Review of an antibody Fv designed against a Herbidospora ATPase

The target was a protein from Herbidospora annotated as an ATPase, and the sequence used may be a single domain of it.

Target sequence: MAFPDRIERTVHIGRPQEQVWAAITTAEGLGTWFGEAAEGEVKVGGTVELSWQSGDTARLRVERLDPQSVFAYSWHIYGLPESDPRRTYVEFTLTPDAEGTSLTVVETGFAQLDHDEHAKAFDGNTRGWKHELDELVAYVHG

Starting Fv: VH: EVQLVESGGGVVQPGRSLRLSCAASGFTFEPKDMHWVRQAPGRGLEWVAVIRRVGNRKHYVDSVKGRFTISRDNSKNTLYLQMNSLRAEDTAVYFCASQSSGFTGYIDYWGQGTLVTVSS VL: DIQMTQSPSSLSASVGDRVTITCRASQSVDLYFNWYQQKPGKAPNLLIFAIRYLQSGVPSRFSGSGSGTEFTLTISSLQPEDFAAYYCLQDDSYPYTFGQGTRLEIK

The site lay mainly along a helical stretch from Ala119 to Tyr139, with a neighboring patch around Thr32 to Glu36 and Trp52 to Ser54. At the start, VH Phe103 sat among target residues Phe34, Trp75 and Trp129, CDR-H2 faced Glu135, and the VL loops covered Asp123, Arg127 and Lys130. Binder residues are marked VH or VL, all others belong to the target, and numbering is sequential along each chain.

All structures and binding outcomes here were computed, and none was measured. Each mutant was compared with the working design, the best one up to that point.

The first mutant combined VH S101Q and VL Y32R. VH Ser101 had only grazed the Glu36 and Trp52 area, while VL Tyr32 hydrogen-bonded to the Thr126 backbone and lay against Arg127 and Lys130. The model said the pair weakened the interface, and it was dropped. The glutamine reached Glu36 and Trp52, but the arginine lost the hydrogen bond and put a positive charge beside Arg127. Repulsion was a plausible cause, though the edits were not separated.

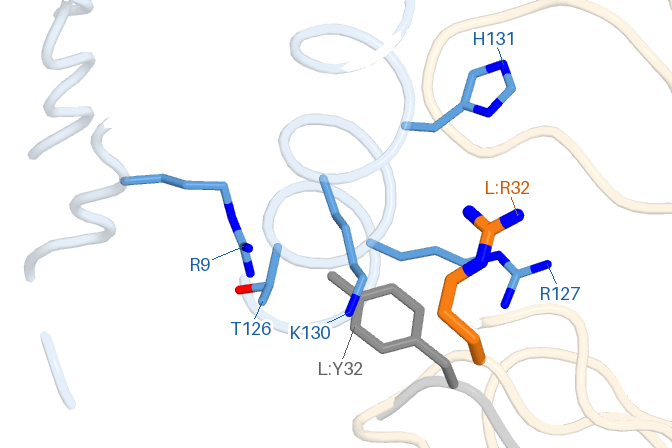
VL Y32R near target Thr126, Arg127 and Lys130, with the old side chain gray, the new one orange and target residues blue. The close-ups each come from a single predicted structure, whose polar contacts are dashed; only those that persist from model to model count as bonds in the text.

VH T104Y replaced a threonine that rested on Gly124. With this edit applied, binding was expected to stay about flat, so the threonine remained. The tyrosine also reached Tyr78 and hydrogen-bonded to Asn125, but VL Leu31 lost its backbone hydrogen bond to Arg127. The gain and loss may have cancelled.

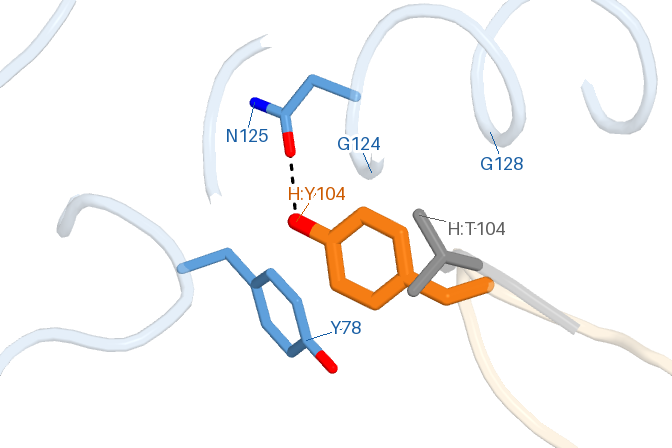
VH T104Y with target Tyr78, Gly124, Asn125 and Gly128.

VH G55N added a side chain at a CDR-H2 position that had no steady target contact. Predicted affinity went up, and the mutant became the working design. The asparagine hydrogen-bonded to the Ala138 backbone and touched Gly142. Backbone carbonyls near the end of a helix often lack partners, which may explain why a small polar side chain suited this spot.

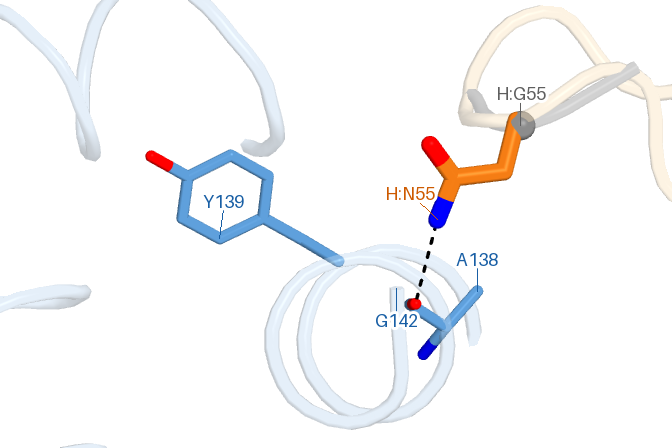
VH G55N with target Ala138, Tyr139 and Gly142.

VH T28I and VH T104D came together. VH Thr28 had brushed Gln53, and VH Thr104 lay on Gly124, now also hydrogen-bonding to its backbone. By prediction, this variant probably bound more strongly, and both edits were carried forward. The isoleucine settled against Gln53, while the aspartate stayed on Gly124 and formed a salt bridge with Arg127. VH Val54 also regained a backbone hydrogen bond to Glu135. Charge pairing was an appealing explanation, but the isoleucine may have contributed too.

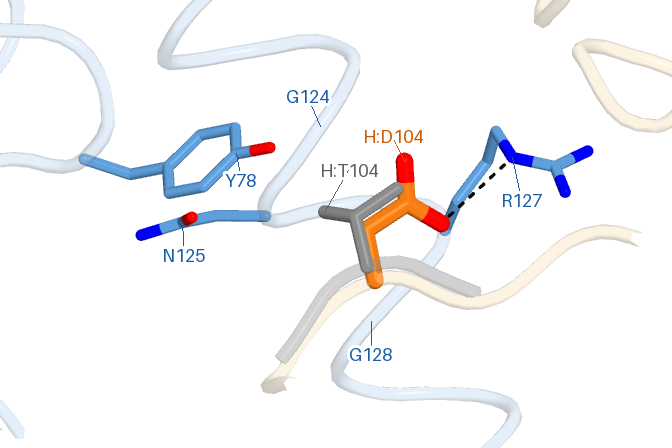
VH T104D with target Gly124, Asn125, Arg127 and Gly128.

The next mutant paired VH G105P with VL F33L. VH Gly105 had made a backbone hydrogen bond to Arg127, which VL Phe33 scarcely reached. The model left the interface about as strong as before, and neither edit was kept. The proline traded that bond for contact with His131, and the leucine remained peripheral. VH Arg57 gained a salt bridge with Asp134, while VH Arg52, Arg53 and Val54 each lost a contact, suggesting a rearrangement with no net benefit.

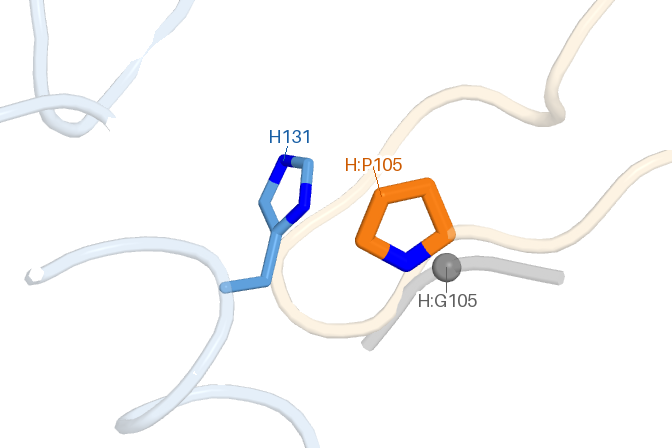
VH G105P beside target His131.

VH G105P was then combined with VL F33Q, starting from the same backbone bond and the same faint contact with Arg127. Binding was again expected to stay about flat, and the working design stood. This time the proline both kept the bond and touched His131, while CDR-H2 shifted much as before. The glutamine hardly met the target, so the side chain at VL 33 seemed to matter little to the interface.

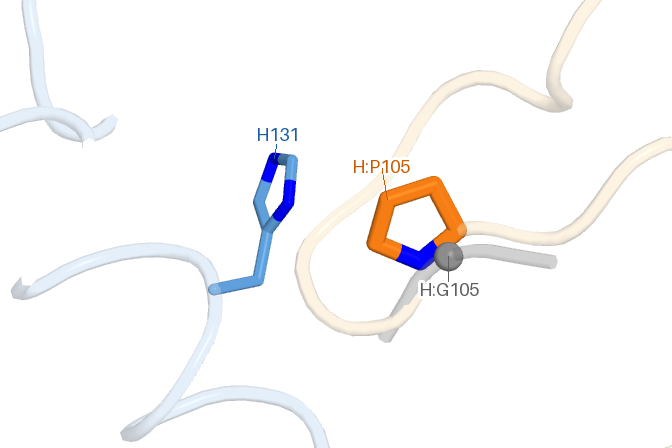
VH G105P with target His131, in the mutant that also carried VL F33Q.

VH P31H changed a proline lying at the fringe of Gln53. Predicted affinity stayed about the same, and the edit was set aside. The histidine hydrogen-bonded to Glu36, but VH Arg53 lost its contact with that residue, and other CDR-H2 bonds to His131 and Glu135 disappeared. The new bond may simply have replaced existing interactions.

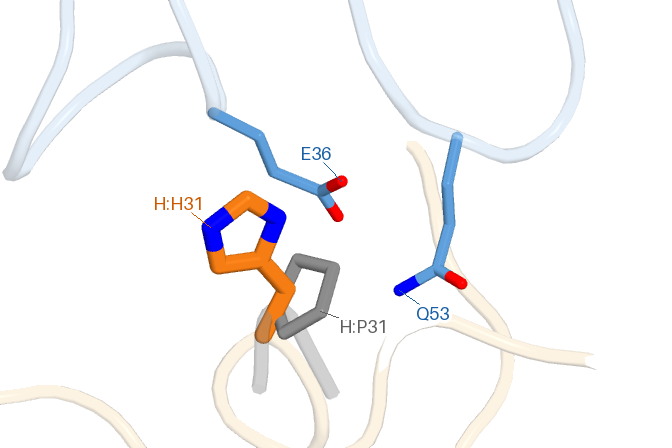
VH P31H with target Glu36 and Gln53.

VH V54R replaced a valine nestled against Glu135, Ala138 and Tyr139, with a backbone hydrogen bond to Glu135. The variant was predicted to bind far less strongly and was discarded. The arginine gave up all those contacts and lay against Thr32 instead. Although VH Arg53 gained a salt bridge with Glu132, this did not compensate. The patch on the helix apparently suited a compact nonpolar side chain, despite the nearby acid.

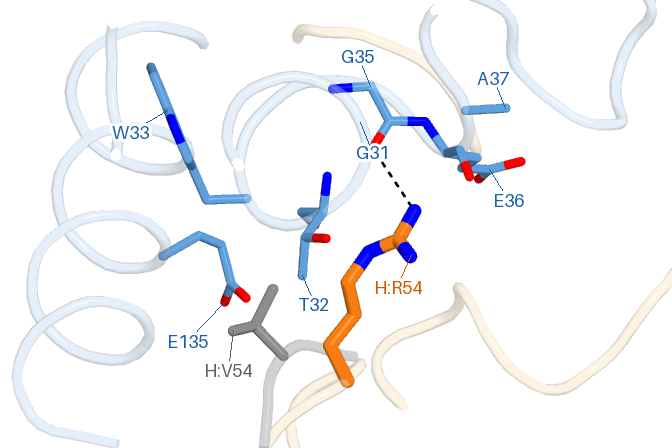
VH V54R with target Thr32, Trp33, Glu36 and Glu135.

VH S101T was tried with VL Y32R. VH Ser101 by now hydrogen-bonded to Glu36, and VL Tyr32 still held the Thr126 backbone and leaned on Arg127 and Lys130. The model said this pair greatly weakened the interface, and it was rejected. The threonine lost the Glu36 bond, the arginine again crowded Arg127 with like charge, and several CDR-H2 contacts went. Both mutants containing VL Y32R had fared badly, which cast suspicion on it, but both had also altered VH Ser101.

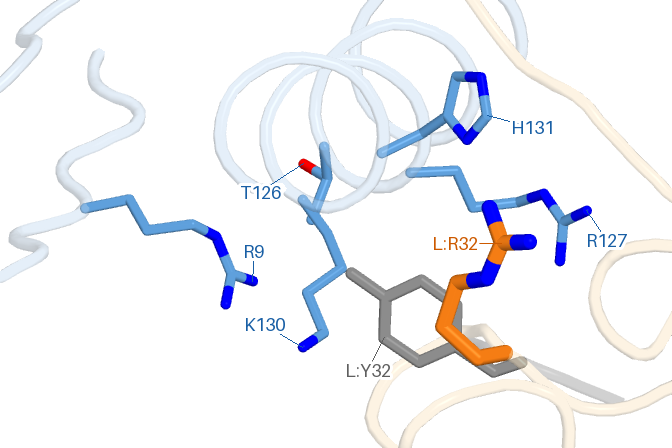
VL Y32R with target Arg9, Thr126, Arg127, Lys130 and His131.

VH R53E reversed the charge of an arginine that hydrogen-bonded to the backbone of Thr32, Trp33 and Gly35 and touched Glu36. With this edit, binding was expected to go down, so the arginine stayed. The glutamate made none of those bonds and sat close to Glu36. It cannot donate hydrogen bonds to carbonyls as arginine does, and repulsion probably added to the cost.

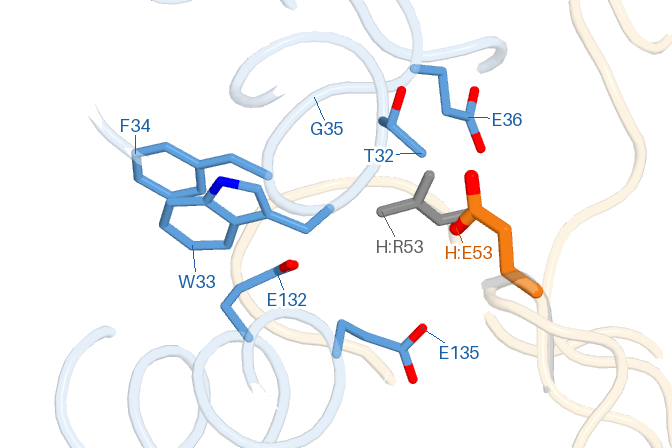
VH R53E with target Thr32, Trp33, Gly35, Glu36 and Glu135.

Another mutant joined VH P31T and VH R52S. VH Pro31 had little contact beyond a brush with Gln53, whereas VH Arg52 hydrogen-bonded to His131 and formed a salt bridge with Glu135. Predicted affinity was about unchanged, and the pair was not adopted. The serine lost both interactions, the threonine met Glu36 and Gln53, and VH Asn55 gained a bond to the Tyr139 backbone. Either the salt bridge was worth little or the new contacts made up for it.

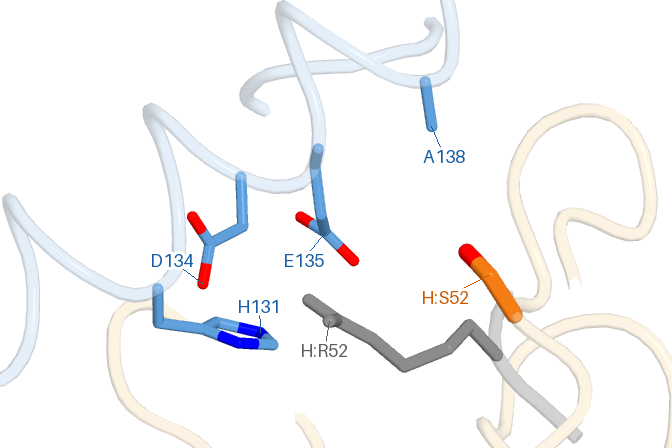
VH R52S with target His131, Asp134, Glu135 and Ala138.

VH K32I was combined with VH G105P. VH Lys32 had no steady partner on the target, and VH Gly105 had its backbone bond to Arg127. The prediction was that this variant probably bound more strongly, and it became the working design. The isoleucine lay against Gln53, and the proline kept the Arg127 bond while touching His131. VH Ile28 and VH Ser101 also gained hydrogen bonds in the Gln53 and Ser54 loop. Since the proline had brought no gain in earlier pairings, a closer fit around that loop was the likelier reason, though VH K32I was never tested alone.

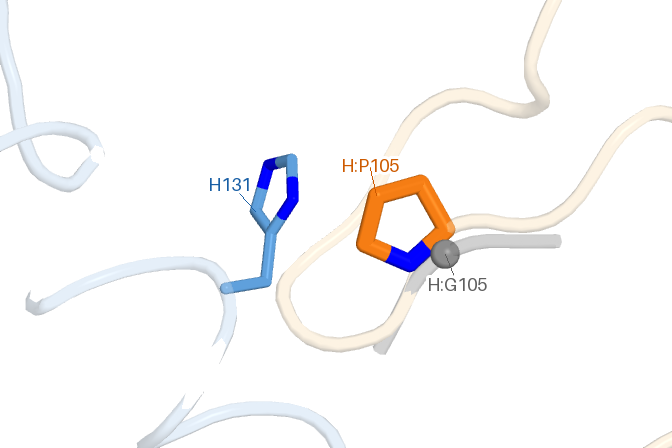
VH G105P next to target His131, in the mutant that also carried VH K32I.

VL R52N and VL D91W each replaced a salt-bridging residue, VL Arg52 having paired with Asp123 and VL Asp91 with Arg127. The model said the edits weakened the interface, and they were dropped. The asparagine had no steady contact, and the tryptophan lay against Arg127 without balancing its charge. VH Pro105 and VL Leu31 also lost their backbone bonds to Arg127. The lost charge pairs probably mattered, but their shares could not be told apart.

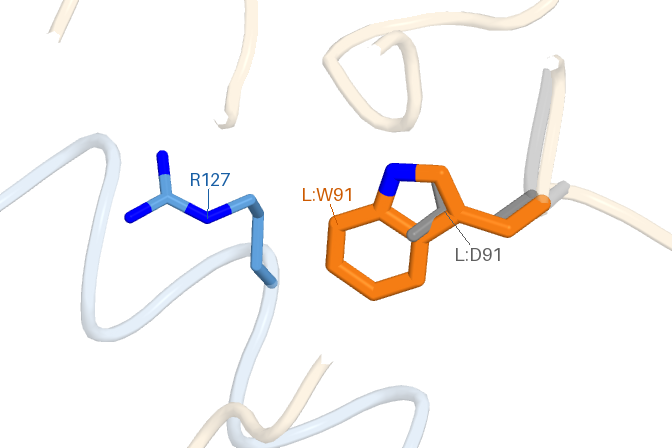
VL D91W beside target Arg127.

VL Y32W and VL D92E were both conservative edits. VL Tyr32 had its Thr126 bond and its contacts with Arg127 and Lys130, while VL Asp92 held Lys130 through a backbone hydrogen bond and a salt bridge. Binding was expected to stay about flat, and the working design was retained. The tryptophan covered the same residues without the hydrogen bond, and the glutamate kept only the backbone bond. An uncharged aromatic ring at VL 32 may therefore have mattered more than the tyrosine hydroxyl.

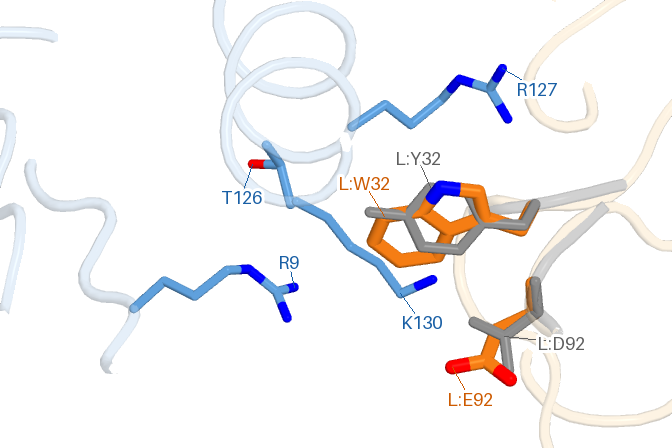
VL Y32W and VL D92E with target Arg9, Thr126, Arg127 and Lys130.

VL Y53Q removed a tyrosine that hydrogen-bonded to Asp123 and the Ala119 backbone and rested on Lys120. Predicted affinity stayed about the same, and the edit was not kept. The glutamine retained only the Lys120 contact, while VL Ala50 came against Arg127. The contacts did not explain why losing the hydrogen bonds cost so little.

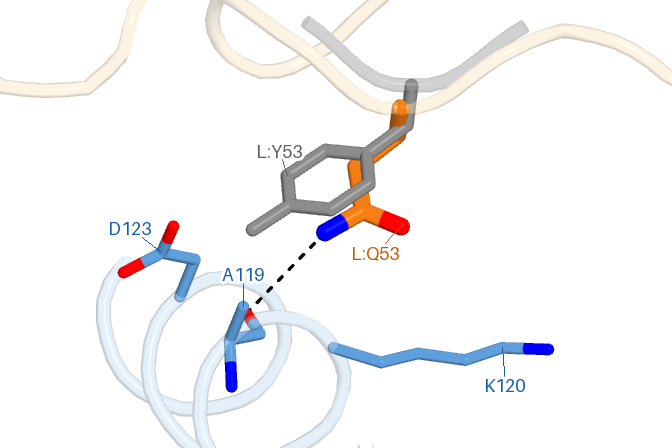
VL Y53Q with target Ala119, Lys120 and Asp123.

VH R53S was paired with VL L31F. VH Arg53 now bonded to the Thr32 and Trp33 backbone and formed a salt bridge with Glu135. VL Leu31 lay on Asp123, Thr126 and Arg127, with a backbone bond to Arg127. This variant was predicted to bind less strongly and was discarded. The phenylalanine reproduced the leucine's contacts, but the serine scarcely reached Glu135. Together with VH R53E, this pointed to the missing arginine, although a cost from the larger ring could not be excluded.

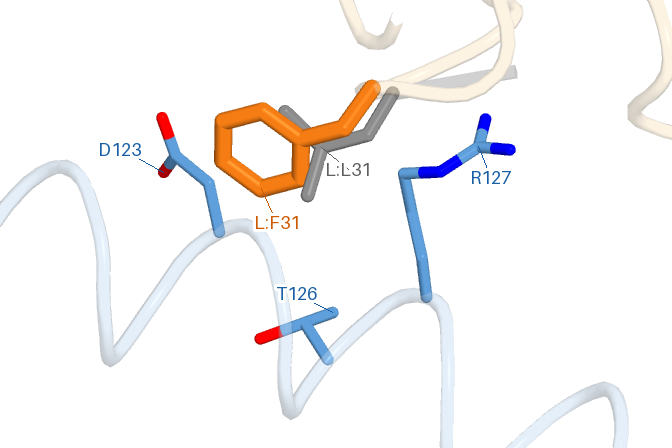
VL L31F with target Asp123, Thr126 and Arg127.

The best design overall carried VH T28I, K32I, G55N, T104D and G105P, with VL unchanged. Its modelled interface was confident, and it was predicted to bind far better than the starting Fv.

Final Fv: VH: EVQLVESGGGVVQPGRSLRLSCAASGFIFEPIDMHWVRQAPGRGLEWVAVIRRVNNRKHYVDSVKGRFTISRDNSKNTLYLQMNSLRAEDTAVYFCASQSSGFDPYIDYWGQGTLVTVSS VL: DIQMTQSPSSLSASVGDRVTITCRASQSVDLYFNWYQQKPGKAPNLLIFAIRYLQSGVPSRFSGSGSGTEFTLTISSLQPEDFAAYYCLQDDSYPYTFGQGTRLEIK

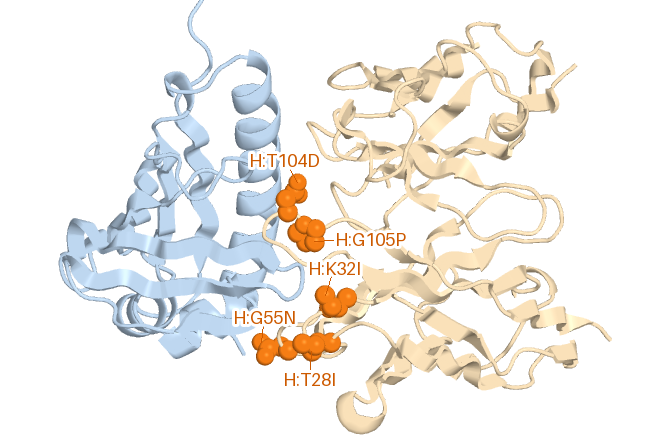
The whole final complex, with the target pale blue, the binder pale orange and the side chains that differ from the start as orange spheres.

For this target, the predictions favored three CDR-H2 features, each supported by a single edit. These were an arginine at VH 53 to reach the Thr32 and Trp33 backbone, a compact nonpolar residue at VH 54 against Ala138 and Tyr139, and an asparagine at VH 55 to bond with the Ala138 backbone. VH Phe103 stayed among the target's aromatic residues in the final design, but its importance was never tested.

On evidence from paired edits, the predictions also favored acids at VH 104 and VL 91 facing Arg127, an arginine at VL 52 facing Asp123, and an aromatic ring at VL 32. They likewise favored isoleucines at VH 28 and 32 against Gln53, serine at VH 101, and proline at VH 105 when accompanied by VH Ile32. VH 31, VH 52, VL 33, VL 53 and VL 92 appeared tolerant of the changes tried. What the predictions advised against was a long charged side chain at VH 54, an acid at VH 53 and, less certainly, a positive charge at VL 32 beside Arg127.